Antibody Fv variants against the BRICHOS domain of human leukocyte cell-derived chemotaxin 1

The target, the BRICHOS domain of leukocyte cell-derived chemotaxin 1: GSGAEEAIAVNDFQNGITGIRFAGGEKCYIKAQVKARIPEVGAVTKQSISSKLEGKIMPVKYEENSLIWVAVDQPVKDNSFLSSKVLELCGDLPIFWL

The starting Fv, with its heavy chain (HC) and light chain (LC) each numbered sequentially: VH: QVQLQESGPGLVKPSETLSLTCTVSGFSIDDYIWHWVRQAPGKGLEWLGVIFDDGTYRYNTPFTSRLTISVDTSKNQFSLKLSSVTAADTAVYYCARDEITYIDHWGQGTLVTVSS VL: EIVLTQSPDFQSVTPKEKVTITCRASQSVRTSLHWYQQKPDQSPKLLIKHASKKISGIPSRFSGSGSGTDFTLTINSLEAEDAATYYCQQRFTFKGTFGQGTKLEIK

Co-folded model of the target and the binder:
């Protein structure tokens, strides 16, 4: 892994997991999702936002060096719990819990 | 069934702006990543850029000063503008769908000729 | 910037023969290398993703192999309809770099 570069994230809300892969990076990261309070717009808007983000491939910015320091140091051994979109994002890269 | 259709003028004058639109049918533009790729007559495929449905983009380095890609999720469309064109920009232009890290569907392509 | 170099640029081929096309990357792309077929006057079509994973509906005569910097597309028993230009693409980075193409023609 190297420097702060752009990443792609994929959300799996059914299992509560976000996958993160850096361009040119040698690791794929997964994290448990934390519920966040959505700024008030309305209950319908909250449901619409969650629906829109499921499985969506999103560009994000992370500092990979920060993730390396907090990630579990051993890769996931059994990835069968991951959604197909998260698995496709990770490809053949080793997968690490954050 | 997935369909991608490029549309726009087939003839553009030198120094003007080439403008194309890709209309997506059969699924929501929100669910994928979108590319423009071109192919000059008799030449290979040249990647131009990629855009996400939130307007975030990445362009191929030679085009960063001339290229604009945009998305209109309400119309299920994304667009290409290439400014200051020359004869070297004559090509078939393809829009394309990216599943995650590979292109899985291509439009039919539209020829744009840059000629006075 | 990652450069993909294909070999050969052009090959005249006989039906039923085995054909091998190579793609070399200027730096490792692990298995993030994909192959496309473009028949004359048609759009490209995805054949193989992630170096070796064949797309549903692609004839069994096509196969891909490799990782890192060296990749191969093989057509084990060429059919006349396989006359096309073949492109490799890397997506290890998010830019969609293509090789220059390999054109196959029937003798």
């Amino acid at each position: 892994g190297s420097g702060a570069e752009e990443a792609i994230a994929v959300n799996d809300f059914q299992n509560g997991i976000t996958g993160i892969r850096f361009a040119g990076g040698e690791k794929c990261y997964i994290k448990a999702q934390v519920k966040a309070r959505i700024p008030e717009v309305g209950a319908v808007t909250k449901q619409s936002i969650s629906s829109k983000l499921e499985g969506k491939i999103m560009p994000v910015k992370y500092e990979e060096n920060s993730l390396i320091w907090v990630a579990v140091d051993q890769p996931v051994k059994d990835n069968s719990f991951l959604s197909s979109k998260v698995l496709e994002l990770c490809g053949d890269l080793p997968i690490f819990w954050l | 069934q997935v369909q991608l259709q490029e549309s726009g003028p087939g003839l553009v004058k030198p120094s003007e702006t080439l403008s194309l639109t890709c209309t997506v049918s059969g699924f929501s533009i929100d669910d994928y990543i979108w590319h423009w790729v071109r192919q000059a007559p008799g030449k290979g495929l040249e990647w131009l850029g990629v855009i996400f449905d939130d307007g975030t983009y990445r362009y191929n380095t030679p085009f960063t000063s001339r290229l604009t890609i945009s998305v209109d999720t309400s119309k299920n469309q994304f667009s290409l503008k290439l400014s200051s064109v020359t004869a070297a920009d004559t090509a078939v232009y393809y829009c394309a769908r990216d599943e995650i890290t590979y292109i899985d569907h291509w439009g039919q392509g539209t020829l744009v000729t840059v000629s006075s | 910037e990652i450069v993909l170099t294909q070999s050969p640029d052009f090959q005249s081929v006989t039906p039923k023969e085995k054909v091998t096309i190579t793609c070399r990357a200027s730096q490792s792309v692990r298995t993030s290398l994909h192959w496309y077929q473009q028949k004359p006057d048609q759009s490209p079509k995805l054949l193989i993703k992630h170096a070796s994973k064949k797309i549903s509906g692609i004839p069994s005569r096509f196969s891909g192999s490799g990782s890192g910097t060296d990749f191969t597309l093989t057509i084990n028993s060429l059919e006349a309809e396989d006359a096309a230009t073949y492109y490799c693409q890397q997506r290890f980075t998010f830019k969609g770099t293509f090789g220059q193409g390999t054109k196959l023609e029937i003798k």

All structures and outcomes here are computed predictions, and none has been checked by experiment.

1. The first variant changes I to W at HC position 100 and R to F at LC position 30. It ranks just as poorly as the start, which remains the baseline. Neither design can be placed reliably on the target, so there are no contacts by which to judge the aromatic side chains.

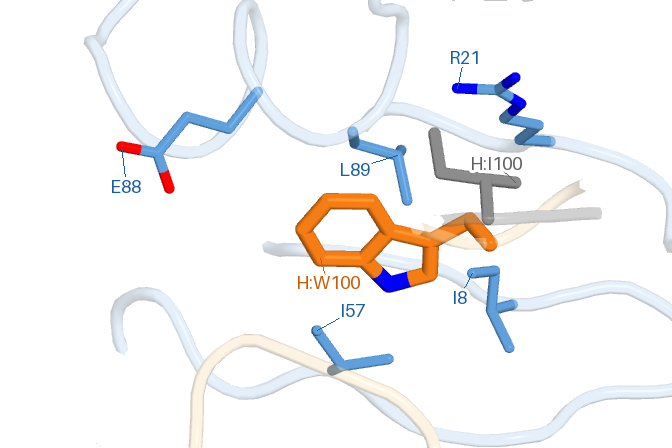
I to W at HC position 100 near target I8, I57 and L89, with the old binder laid onto the new pose, the old side chain gray, the new one orange and target residues blue. In every panel, a dashed line is a polar contact in that particular model; only those that persist from model to model count as bonds in the text.

2. With F to Y at HC position 52 and I to L at HC position 100, the Fv is predicted to bind far better, and both edits enter the baseline. A definite pose now appears. HC Y52, in CDR-H2, rests against target I8, I57 and P59, while HC L100, in CDR-H3, meets target I57 and the helical K85, E88 and L89. Leucine branches farther from the backbone than isoleucine and is smaller than tryptophan, which may suit this site, but this pairing cannot apportion the credit.

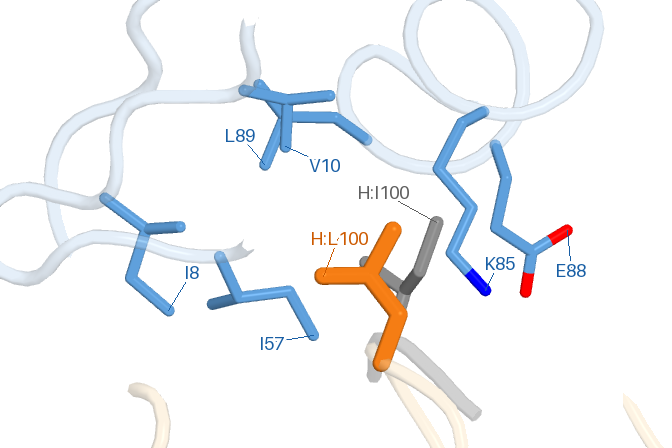
I to L at HC position 100, with target I57, K85, E88 and L89.

3. Changing R to S at LC position 30 and F to Y at LC position 92 gives a variant that ranks lower and is dropped. LC R30, in CDR-L1, forms salt bridges with target E26 and D92, whereas the short, neutral serine only grazes target D92 and L93. LC Y92 keeps a backbone hydrogen bond to target R21 and adds a bond to target G25, but loses the one with target G24. Lost charge pairing is a plausible cause, though neither edit is isolated.

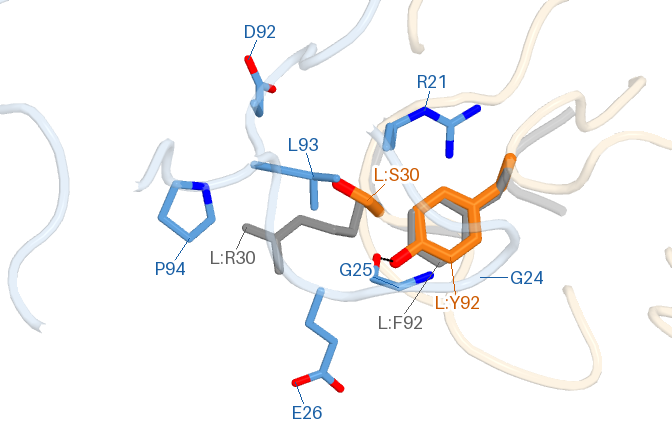
R to S at LC position 30 and F to Y at LC position 92, with target R21, G24, E26 and D92.

4. This variant pairs D to W at HC position 30 with F to S at LC position 94. It ranks far lower, so the baseline stands. HC D30 makes a backbone hydrogen bond to target K56, and LC F94, in CDR-L3, lies against target A7, I8, R21, F22 and A23. After the edits, no reliable pose remains. Serine may remove a hydrophobic anchor, although the bulky tryptophan could also contribute.

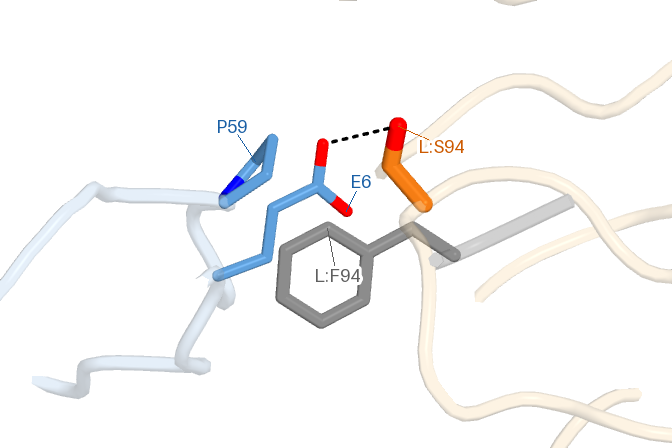
F to S at LC position 94, with target E6 and P59 and the old binder laid onto the new pose.

5. A single edit, S to F at LC position 32, is predicted to be very helpful and joins the baseline. The serine has no lasting contact with the target, but phenylalanine reaches target R21, L89, G91 and L93. The ring probably fills an empty space beside CDR-L1 and buries nonpolar surface on the target leucines.

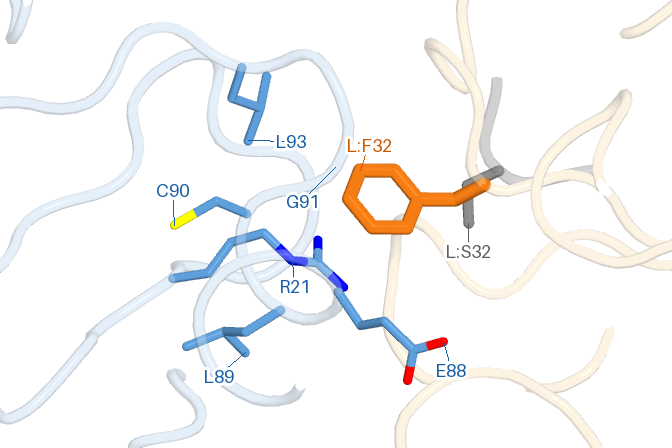
S to F at LC position 32, with target R21, L89, G91 and L93.

6. Next come Y to F at HC position 52 and F to Q at LC position 94. The modelled interface deteriorates, and neither edit is kept. Either ring at HC position 52 touches target P59. LC Q94, however, meets only target E6 and A23, giving up most of the patch that phenylalanine covers, and HC R58 loses its salt bridge to target E6. A polar side chain seems a poor substitute for the ring.

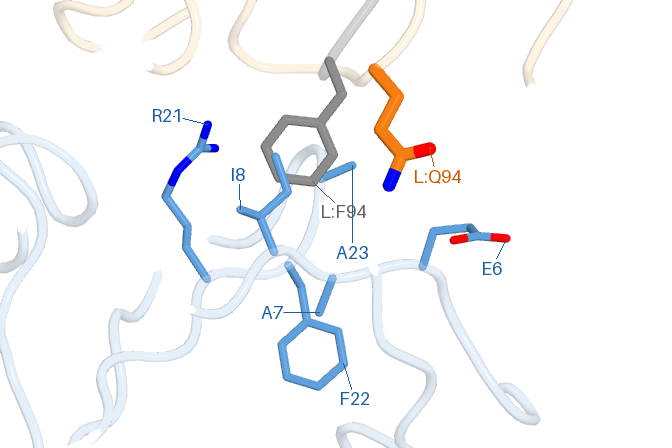
F to Q at LC position 94, with target E6, A7, I8, R21, F22 and A23.

7. On its own, Y to F at HC position 52 is predicted to be harmless but brings no gain, so the baseline keeps tyrosine. Phenylalanine retains target P59 and adds target I57, suggesting that the hydroxyl is dispensable. By inference, LC Q94 explains the loss in variant 6, and HC L100 most of the gain in variant 2.

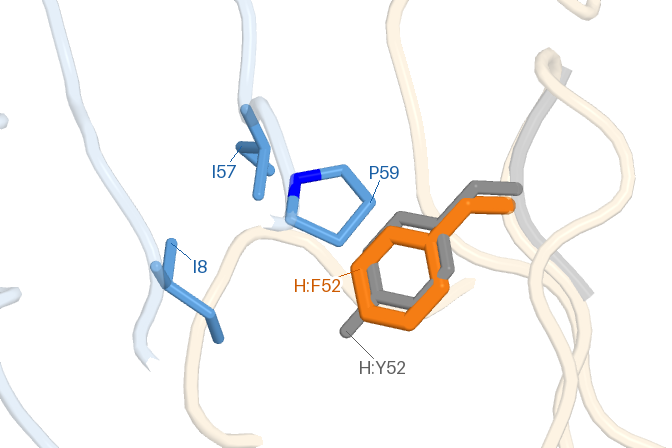
Y to F at HC position 52, with target I8, I57 and P59.

8. When Y to F at HC position 52 comes with K to R at LC position 95, the Fv is predicted to bind more weakly, and the baseline is unchanged. HC F52 covers target I8, I57 and P59, while neither residue at LC position 95 holds a stable target contact. Comparison with variant 7 implicates the arginine in this setting. LC R30 loses a hydrogen bond to the backbone of target D92, but the contacts offer no direct explanation.

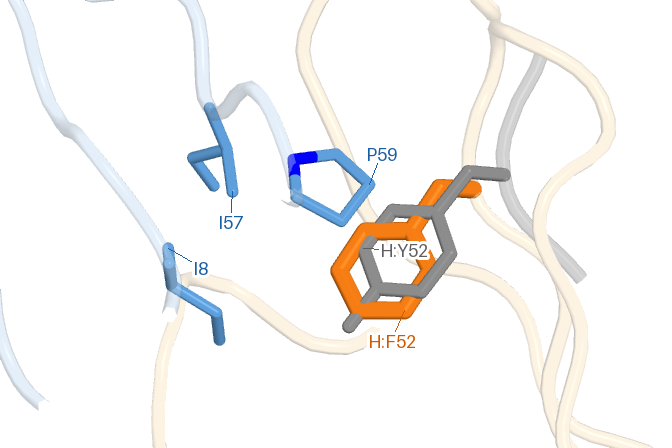
Target I8, I57 and P59 around the Y to F edit at HC position 52.

9. The edits Y to S at HC position 52 and R to K at LC position 30 are together predicted to be very harmful, and both are discarded. Serine touches target I57 instead of P59. Lysine keeps the salt bridge to target E26 but loses arginine's hold on target D92, and HC L100 slips off target I57 and E88. Both the missing ring and the loss of arginine's broad, hydrogen-bonding tip may matter.

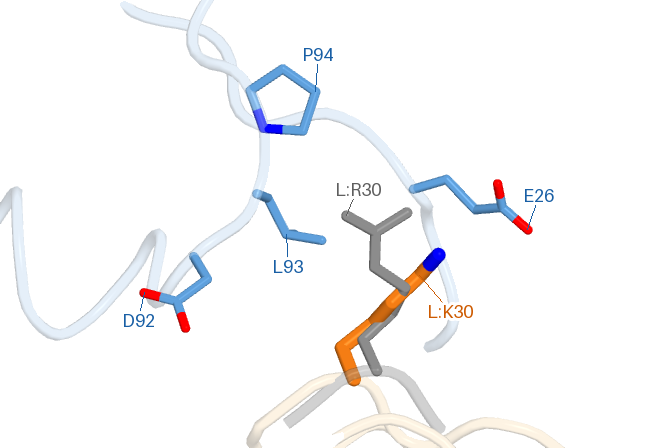
R to K at LC position 30, with target E26, D92 and L93.

10. Within CDR-L3, R to E at LC position 91 accompanies K to R at LC position 95. The modelled interface improves, and this variant becomes the baseline. LC position 91 only brushes target R21 before and after, but LC R95 now forms a salt bridge with target E6. Since that arginine makes no such contact in variant 8, reversing the nearby charge may help position it. The gain comes despite lost salt bridges from HC E99 to target K85 and from LC K49 to target E88.

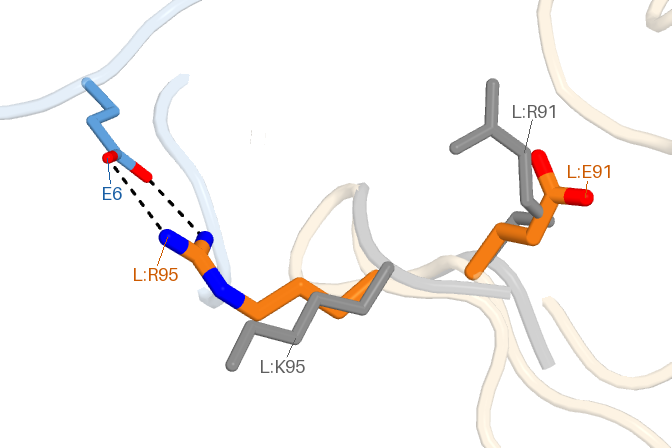
R to E at LC position 91 and K to R at LC position 95, with target E6.

11. A variant carrying T to R at HC position 101 and F to Q at LC position 32 is predicted to bind far worse and is set aside. HC T101 hydrogen-bonds to target E88 through both backbone and side chain, whereas arginine lies against target I8 instead. LC Q32 hydrogen-bonds to target R21 but leaves target G91 and L93. New salt bridges elsewhere apparently cannot offset these losses, and either edit could dominate.

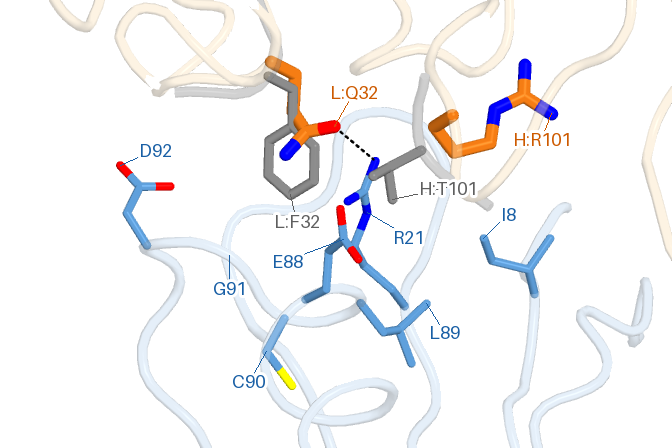
T to R at HC position 101 and F to Q at LC position 32, with target I8, R21, E88 and G91.

12. With D to E at HC position 30 and R to Y at HC position 58, the ranking hardly moves, and the baseline stays. HC E30 preserves the bond to target K56, which uses the binder's backbone. HC Y58 still leans on target E6 but cannot form arginine's salt bridge, hinting that this charge pair adds little.

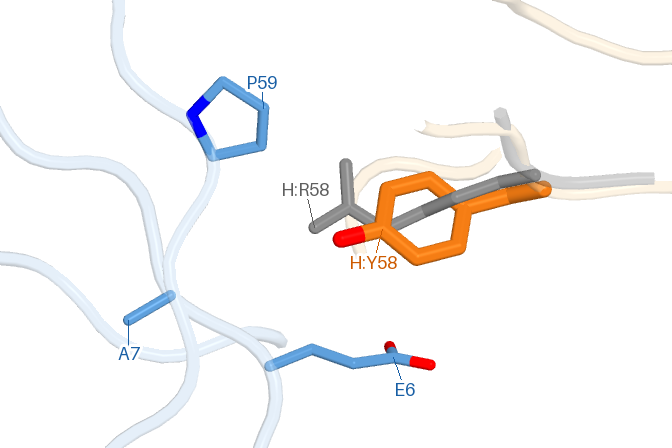
R to Y at HC position 58, with target E6, A7 and P59.

13. Changing only R to M at HC position 58 is predicted to be harmless, though it is not carried forward. Methionine also lies against target E6 without a salt bridge, which supports the reading of variant 12. Perhaps LC R95 already gives that glutamate an adequate partner.

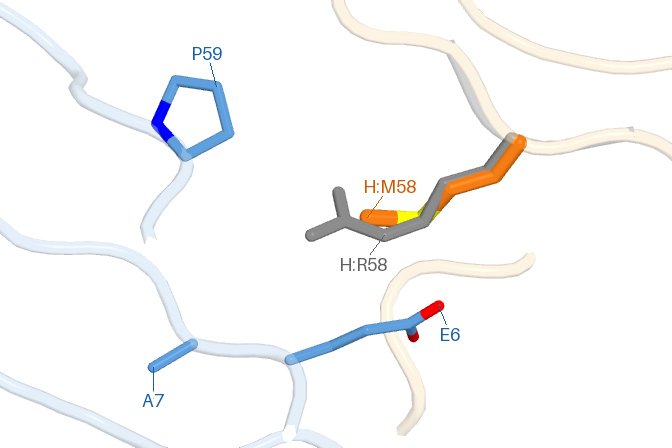
R to M at HC position 58, with target E6, A7 and P59.

14. Combining I to L at HC position 33 with T to N at LC position 93 gives a variant that ranks about level with the baseline and does not replace it. Either aliphatic side chain at HC position 33 contacts target I57, and LC position 93 only skims target A23 and G24 in both designs. One edit is conservative and the other peripheral, which probably explains the tolerance.

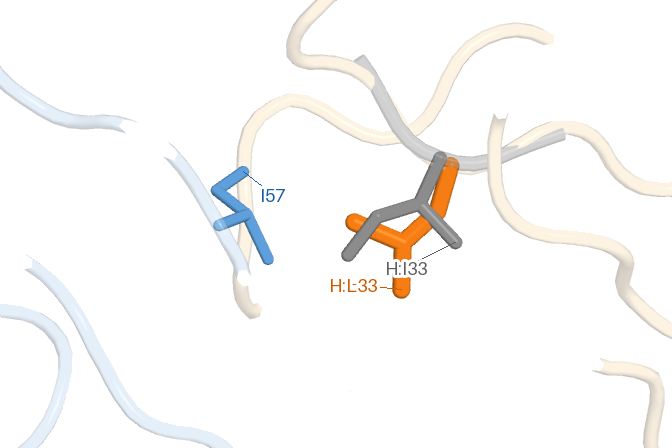
I to L at HC position 33, with target I57.

15. Applied to the current baseline, Y to F at HC position 52 is predicted to leave binding about the same, so tyrosine stays. Both rings sit against target I8, I57 and P59, and LC T31 loses a hydrogen bond to target D92 without evident cost. Again the ring seems to matter more than its hydroxyl.

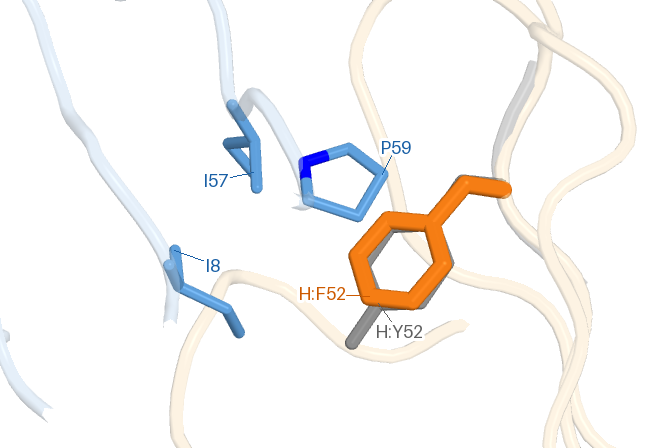
Y to F at HC position 52, beside target I8, I57 and P59.

The best design overall is variant 10, which has a confidently modelled interface and is predicted to bind far better than the start: VH: QVQLQESGPGLVKPSETLSLTCTVSGFSIDDYIWHWVRQAPGKGLEWLGVIYDDGTYRYNTPFTSRLTISVDTSKNQFSLKLSSVTAADTAVYYCARDELTYIDHWGQGTLVTVSS VL: EIVLTQSPDFQSVTPKEKVTITCRASQSVRTFLHWYQQKPDQSPKLLIKHASKKISGIPSRFSGSGSGTDFTLTINSLEAEDAATYYCQQEFTFRGTFGQGTKLEIK

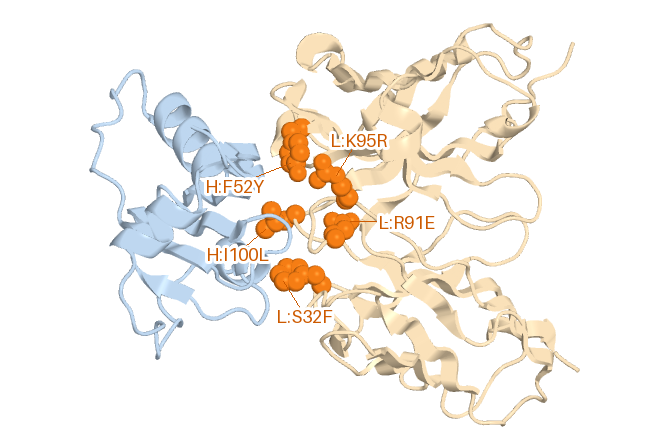
The whole final complex, with the target pale blue, the binder pale orange and the changed side chains (HC Y52 and L100; LC F32, E91 and R95) as orange spheres.

Against this target, the predictions favor well-fitted hydrophobic side chains: leucine at HC position 100 between target I57 and L89, phenylalanine at LC position 32 against target R21 and L93, and phenylalanine at LC position 94 over target A7, I8 and A23. Either tyrosine or phenylalanine serves at HC position 52, beside target P59.

Around these, they favor LC R30 pairing with target E26 and D92, HC T101 hydrogen-bonding to target E88, and the LC F92 backbone bonding to target R21 and G24. LC R95 is favored opposite target E6 when LC E91 accompanies it. HC positions 30, 33 and 58 and LC position 93 tolerate some variation.

The predictions argue against replacing the interface rings with small or polar residues, shortening LC R30, or placing arginine at HC position 101, although most of these warnings rest on paired edits.